# Substitutions in a minibinder against a Solanum cystatin domain

A tyrosine on one strand of the target, a cystatin domain-containing protein from Solanum, lies beneath the second helix of the starting minibinder. Nonpolar side chains adjoin it, and charged residues mark the edges of the site. All structures and effects described here are computed, so each verdict rests on a modelled interface and none on an experiment.

Target sequence: MYRDACIKYYRQLEESDGFDFDEYPGACMLTPIYPIMGFELFPNFVDRIKGYASLAIKQYFGNDGKERTVTEIVRLNAGGPRDFAYYITFKINNEGKEETFQAKVERTIGRTLQVPMCRRKV

Starting binder sequence: NIKEMLKEMFKKMDKQEIRDFFYYTYYAHLEWLKKKGFSKEEITKTLEKMIDLYKSIAKDMNVFESEKSMEKFFDFMKKVRKNALKQ

This is the structural model for those sequences.
């Protein structure tokens, strides 16, 4: 049961770049990327994660004078084998149009935040 | 092994992020064990081993300001398990 769940989990992590997996088999398998379930119950934490997503969107679109707001955190994972990162699936309002994005937001040297990945989810 | 691997990852995290790791991995594993139909006894045993590991790491890395705050934190996690297993 654990072995098959591990194989599936690692395959799904690799295929999704850490953003999507069906099941988390637990710490007994050295699974450094974990789901943050129930985050909606913690408004201050949600605001912080929305801030990270907003940073990613600013980097993605650059300074083009258009307004884009993060409206919803859809899914949240965290961890990593080398650097601690948040794997954020979120929605934005892009000038009245809803779009879904994925962003990896990580701490690097000096504990600053970097956004090594941000992409549209189709 | 697993203890030392986790300690290496935790060196890059602040103490609040480490405490969040303890809680969210514990909660996610609890929910997975329930979904897979493990008995209450099996779930309790597995999660208590996880707490023992996390306490050992927390002591090594001074994650908590005191032993009292550490025990309060892990007692809260035990309450979460007990409440989740009532149903």
């Amino acid at each position: 049961m654990y072995r098959d769940a591990c194989i599936k989990y690692y395959r799904q992590l690799e295929e999704s770049d850490g953003f999507d997996f069906d099941e988390y088999p637990g710490a007994c398998m050295l699974t450094p990327i974990y789901p943050i379930m129930g985050f909606e119950l913690f408004p201050n934490f949600v605001d912080r994660i929305k801030g990270y997503a907003s940073l990613a969107i600013k980097q993605y679109f650059g300074n083009d004078g258009k307004e884009r707001t993060v409206t919803e955190i859809v899914r949240l994972n965290a961890g990593g084998p080398r650097d601690f990162a948040y794997y954020i699936t979120f929605k934005i309002n892009n000038e009245g149009k809803e779009e879904t994005f994925q962003a990896k937001v990580e701490r690097t040297i000096g504990r600053t935040l970097q956004v090594p990945m941000c992409r549209r989810k189709v | 092994n697993i203890k030392e691997m986790l300690k290496e990852m935790f060196k890059k995290m602040d103490k609040q992020e480490i405490r969040d790791f303890f809680y969210y991995t514990y909660y996610a594993h609890l929910e997975w064990l329930k979904k897979k139909g493990f008995s209450k006894e099996e779930i309790t045993k597995t999660l208590e081993k996880m707490i023992d590991l996390y306490k050992s790491i927390a002591k090594d890395m001074n994650v908590f300001e005191s032993e009292k705050s550490m025990e309060k934190f892990f007692d809260f996690m035990k309450k979460v398990r007990k409440n989740a297993l009532k149903q």

In the starting model, binder F21, Y24 and T25 gather around that tyrosine, target Y34. At one end of the interface, binder K12, M13 and E17 reach target R82, D83, F84 and R107. At the other, binder H29, W32, K36 and F38 meet the target's N-terminus and the loop around target P25. Every substitution is made in the binder, and each variant is compared with the baseline, the best design up to that point.

## Along helix 2

The double substitution H29→D/K36→R is predicted to be neutral. Binder H29 touches target Y2 and G26 and forms a hydrogen bond to the backbone of target P25. Aspartate keeps the G26 contact, loses Y2 and bonds to the backbone of target A27 instead. Arginine at binder position 36 preserves the lysine's salt bridge with target E23 but gives up target M1. The polar interactions are thus moved or retained, which may explain why little changes.

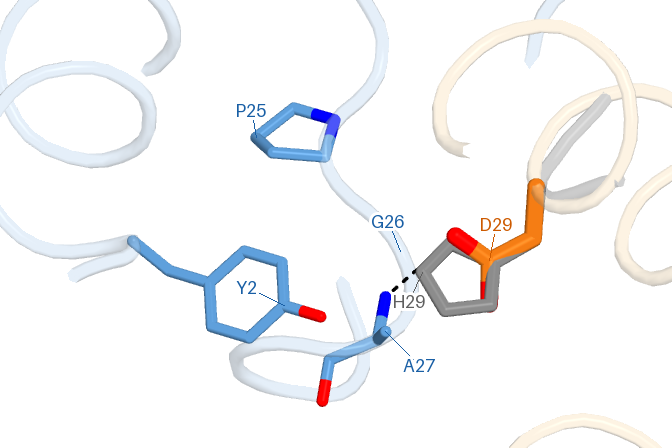
H29→D is shown with target Y2, P25, G26 and A27, with the old side chain in gray, the new one in orange and target residues in blue. Each close-up shows one of several predicted models, with close polar atoms joined by dashes; a bond that most other predictions lack is treated as absent in the text.

With F21→L/Y27→E, predicted affinity falls. In the baseline, binder F21 rests against target Y34 and binder Y27 against target M37. The variant cannot be placed reliably on the target, so its contacts are unknown. Leucine offers less flat surface to a tyrosine ring, and glutamate puts a charge beside a methionine. Either could be responsible, and the pair does not separate them.

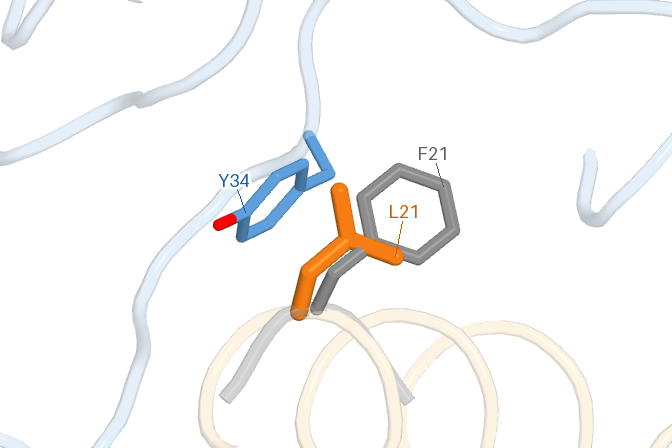
F21→L is shown beside target Y34.

R19→K leaves predicted affinity essentially unchanged. Neither residue makes a persistent contact with the target from this position in helix 2. Both are long and positively charged, so the interface probably has little means of distinguishing them.

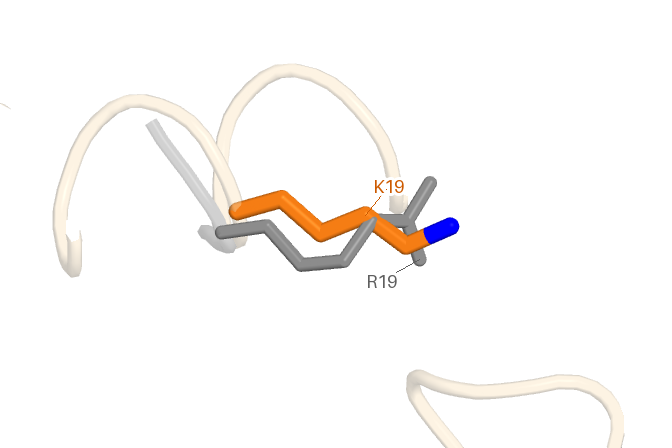
R19→K is shown alone, with no target residue near enough to be drawn.

## The binder's loops and their neighbours

The M13→L/H29→N variant is about as good a predicted binder as the baseline. Leucine, in the loop before helix 2, takes over the methionine's nonpolar contact with target F84. Asparagine at binder position 29 leaves the histidine's partners to lie against target A27 and hydrogen-bond to its backbone. Elsewhere, binder Y24 gains target F45 and binder E17 loses target F84. Both replacements for H29 find the A27 backbone, suggesting that this target loop accommodates several polar side chains.

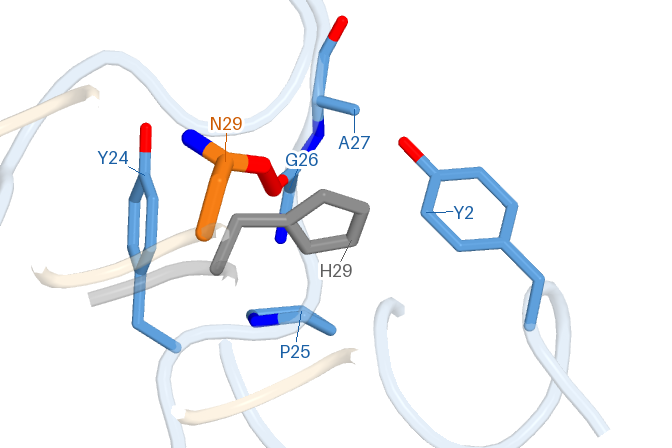
H29→N is shown with target Y2, Y24, P25, G26 and A27.

D14→P has no appreciable predicted effect on this baseline. The aspartate only grazes target R107 and R111, whereas the proline ring sits against R107. Binder E17 also gains a hydrogen bond and side-chain contact with target Y86, and binder D20 forms a salt bridge with target R48. These additions do not register in the outcome, and the substitution is not kept here.

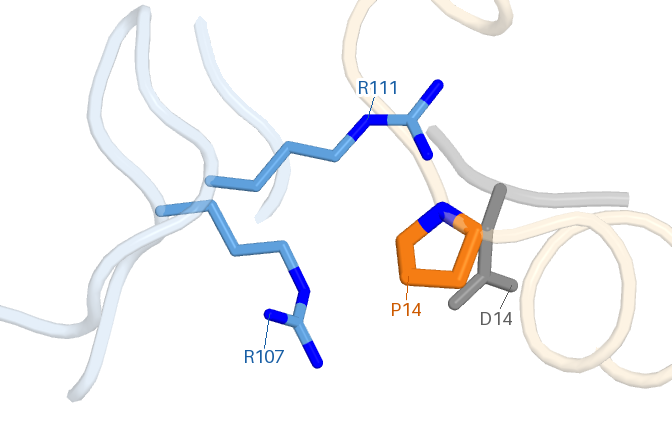
D14→P is shown near target R107 and R111.

E17→Y is predicted to be neutral. The glutamate lies against target F84 and R107 and forms a salt bridge with the arginine. Tyrosine touches both residues but cannot supply the charge, and binder K12 loses its hydrogen bond to the backbone of target R82. An aromatic ring can sit well against both phenylalanine and arginine, which may offset the lost polar interactions.

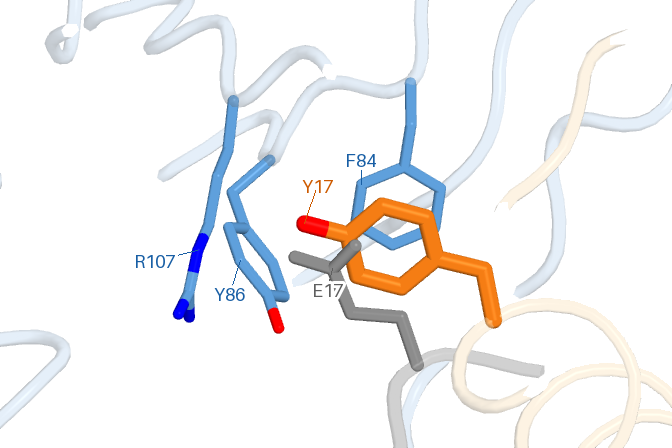
E17→Y is shown among target F84, Y86 and R107.

After F38→M, predicted affinity stays about level. The phenylalanine, in the loop following helix 2, touches target M1, while methionine finds no lasting partner. Together with the loss of M1 in the K36→R variant, this suggests that the tip of the target chain contributes little.

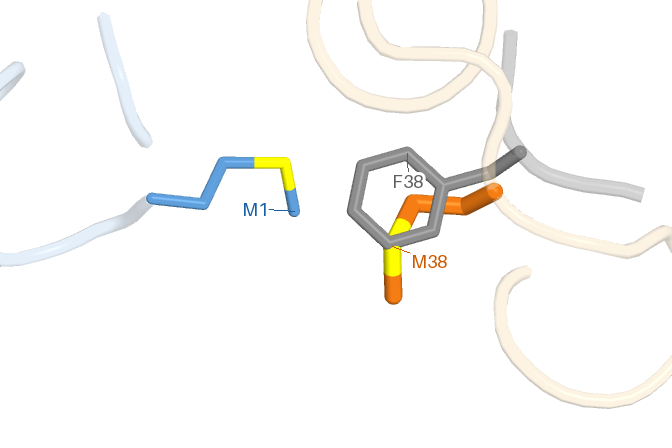
F38→M is shown near target M1.

D14→N yields neither a better nor a poorer predicted binder. Like aspartate, asparagine makes only glancing contact with target R107 and R111. Removing a negative charge near two arginines might be costly at close range, but in this pose the side chain appears too loosely engaged to matter.

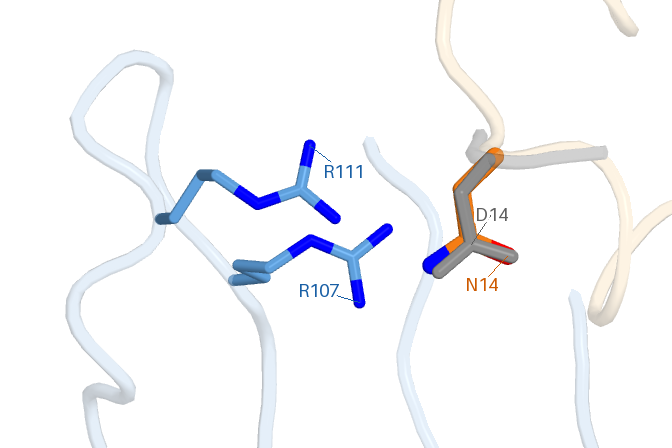
D14→N is shown near target R107 and R111.

M13→E/K35→Y is predicted to be strongly deleterious. The model finds no dependable binding arrangement for this variant. In the baseline, binder M13 lies against target F84 and binder K35 only brushes target E23. Since leucine is tolerated at position 13, a plausible reading is that F84 suits a nonpolar partner and disfavors a carboxylate. The bulky tyrosine at position 35 is never tested alone, however, and may share or bear the blame.

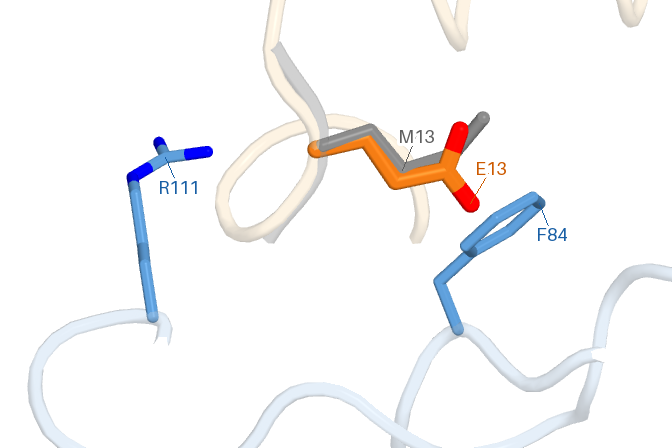
M13→E is shown with target F84 and R111, with the variant superimposed on the earlier design's pose.

## The face of helix 2 over the target's nonpolar residues

The charge reversal E31→K makes no real difference to predicted affinity. Lysine contacts target M37 just as glutamate does, and binder K12 picks up a contact with target D83. The methionine probably meets the hydrocarbon part of either side chain, leaving the sign of the charge unimportant.

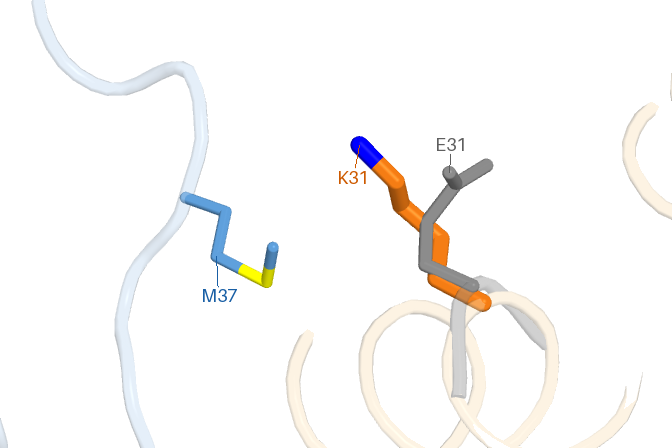
E31→K is shown beside target M37.

E31→D is also predicted to be neutral. Although shorter by one methylene group, aspartate still reaches target M37. Binder position 31 therefore appears tolerant of both charge and length, and the starting design remains the baseline.

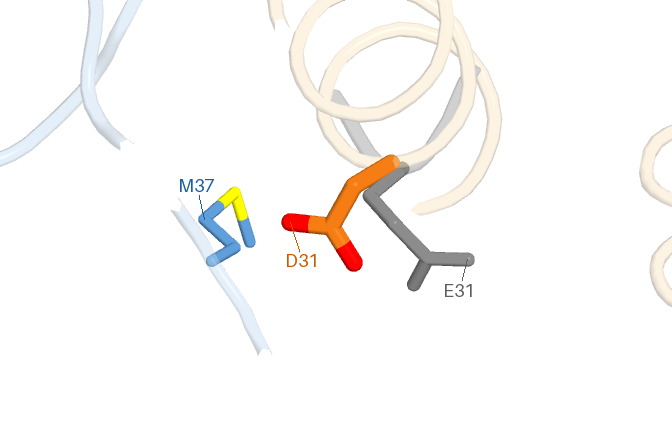
E31→D is shown beside target M37.

Predicted affinity rises with K11→E/Y24→F. Binder position 11 has no sustained target contact before or after. At binder position 24, tyrosine touches target Y34 and I36, while phenylalanine keeps these and adds target F42 and F45. Binder Y23 also comes against F42. Losing the hydroxyl plausibly lets the ring settle into this nonpolar patch without burying a polar group. The contacts point to Y24→F, but neither substitution is isolated, and both pass into the new baseline.

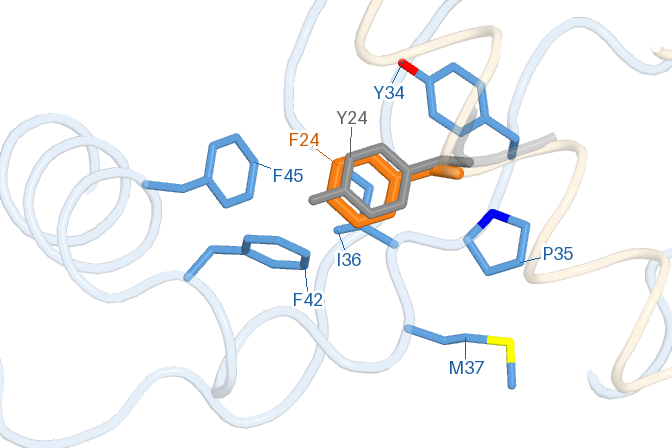
Y24→F is shown with target Y34, P35, I36, M37, F42 and F45.

W32→A produces a far better predicted binder. The tryptophan spreads across target M1, Y2, A5, E23, Y24 and P25 and donates a hydrogen bond to E23, whereas alanine touches only target Y24. The binder shifts its pose. Toward the opposite end of the interface, binder M9 now meets target F84, binder K12 meets target T108 and binder Q16 meets target R48. Binder E17 loses target F84, binder T25 loses target Y24, and binder H29 loses its bond to the target P25 backbone.

The likely interpretation is that the large indole, despite its extensive contacts, holds the binder away from a better overall fit. W32→A is carried forward.

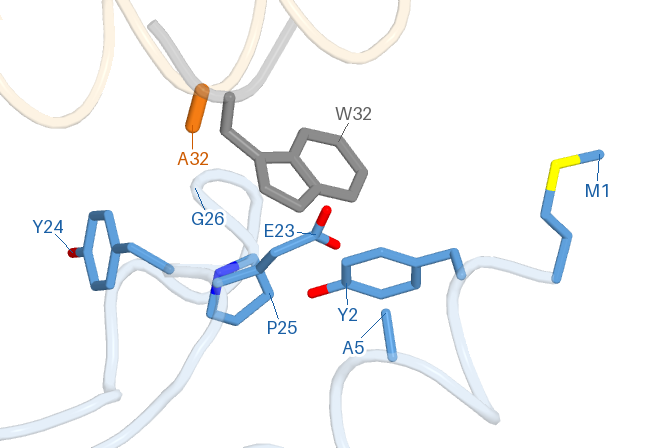
W32→A is shown with target M1, Y2, A5, E23, Y24, P25 and G26.

On this baseline, F24→V/A32→I lowers predicted affinity sharply. Binder F24 by now reaches target Y34, I36, F39, F42 and F45, and the smaller valine loses Y34 and F39. Isoleucine at binder position 32 keeps target Y24 and adds target P35, while binder A28 loses both. Binder E17 gives up a salt bridge with target R48 and gains side-chain contact with target R107, and binder Y27 gains target G38 and L41. Valine may underfill the aromatic patch, and isoleucine may lift the helix near A28, but their effects cannot be told apart. Neither is kept.

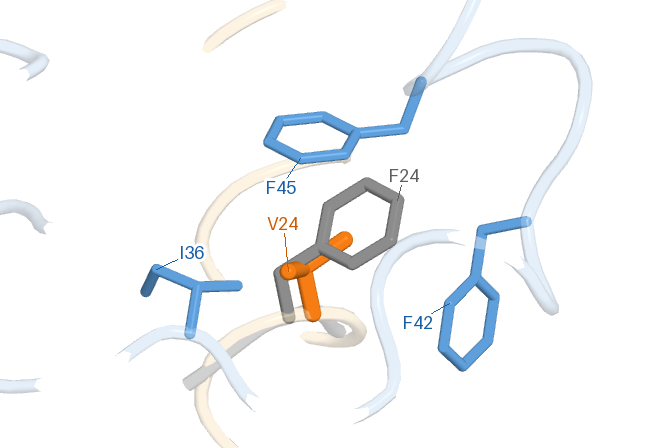
F24→V is shown with target I36, F42 and F45, with the previous binder superimposed on the new pose.

## Around target R107 and P35

D14→P, now made on the baseline carrying K11→E/Y24→F/W32→A, is predicted to be beneficial. In the shifted pose, the aspartate forms salt bridges with target R48 and R107. Proline replaces these with a close contact to R107, and binder E17 gains target Y86. Binder Q16 and E17 lose their interactions with target R48, and binder K35 loses target E23. The contacts alone do not explain the gain. Proline restricts the backbone and may hold the loop in a shape that suits this pose, which would fit its lack of effect in the original one. The variant becomes the baseline.

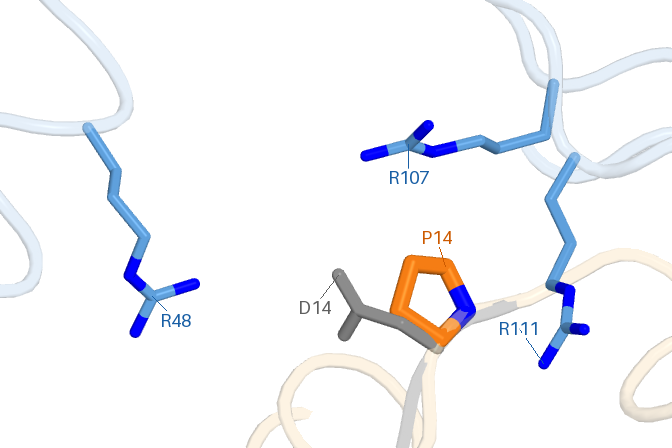
D14→P is shown with target R48, R107 and R111.

A28→G causes a large fall in predicted affinity. The alanine methyl group sits against target Y24 and P35, while glycine makes only marginal contact with target Y24 and M37. Binder K12 also loses target T108, binder F21 loses target F84, and binder H29 loses target Y24 while gaining target A27. The methyl group appears to fill a small space that helps seat the whole helix. Glycine's low helix propensity may add to the cost. The baseline keeps alanine.

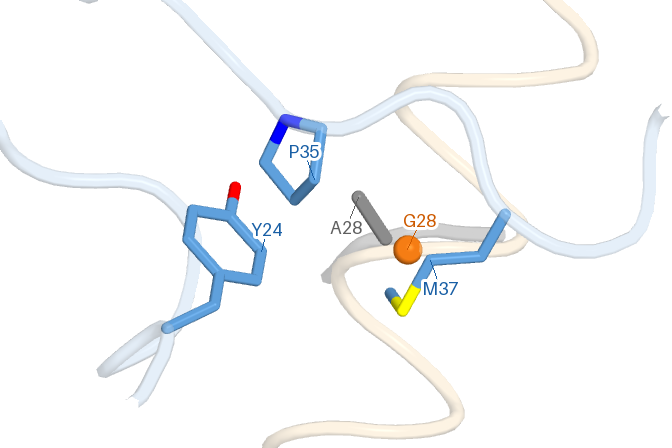
A28→G is shown with target Y24, P35 and M37.

## The resulting interface

The best design carries K11→E/D14→P/Y24→F/W32→A. It is a far better predicted binder than the starting design, and its interface is modelled with confidence.

Final binder sequence: NIKEMLKEMFEKMPKQEIRDFFYFTYYAHLEALKKKGFSKEEITKTLEKMIDLYKSIAKDMNVFESEKSMEKFFDFMKKVRKNALKQ

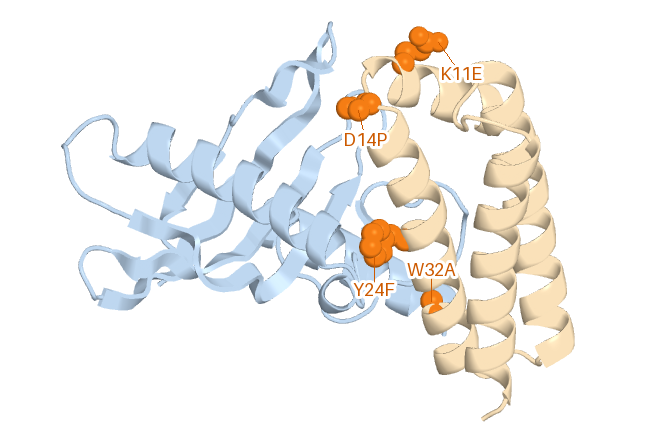
The final complex is shown with the target in pale blue, the binder in pale orange and the side chains that differ from the start as orange spheres.

At the centre of the site, the predictions favor aromatic side chains. Binder F24 occupies the patch formed by target Y34, I36, F39, F42 and F45, supported by binder F21 on target Y34 and F84, binder Y23 on target F42 and binder Y27 on target M37. Variants that shrink F24, or shrink F21 while charging position 27, fare worse, although this evidence comes from paired substitutions.

Near target Y24 and P35, the predictions favor small side chains. Alanine is much better than tryptophan at binder position 32 and much better than glycine at binder position 28, each shown by a single substitution. Contact with the target's N-terminus appears dispensable, and binder positions 19, 29, 31 and 38 tolerate the changes tried in the original pose.

At the other end, target F84 is met by nonpolar binder M9 and M13, and proline is favored at binder position 14 once the pose has shifted. Salt bridges join binder K12, E17 and D20 to target D83, R107 and R48, respectively, though none is shown to be essential. The predictions argue against bulk at binder position 32 and glycine at position 28 and, less certainly, against a small residue at position 24 or an acidic one facing target F84.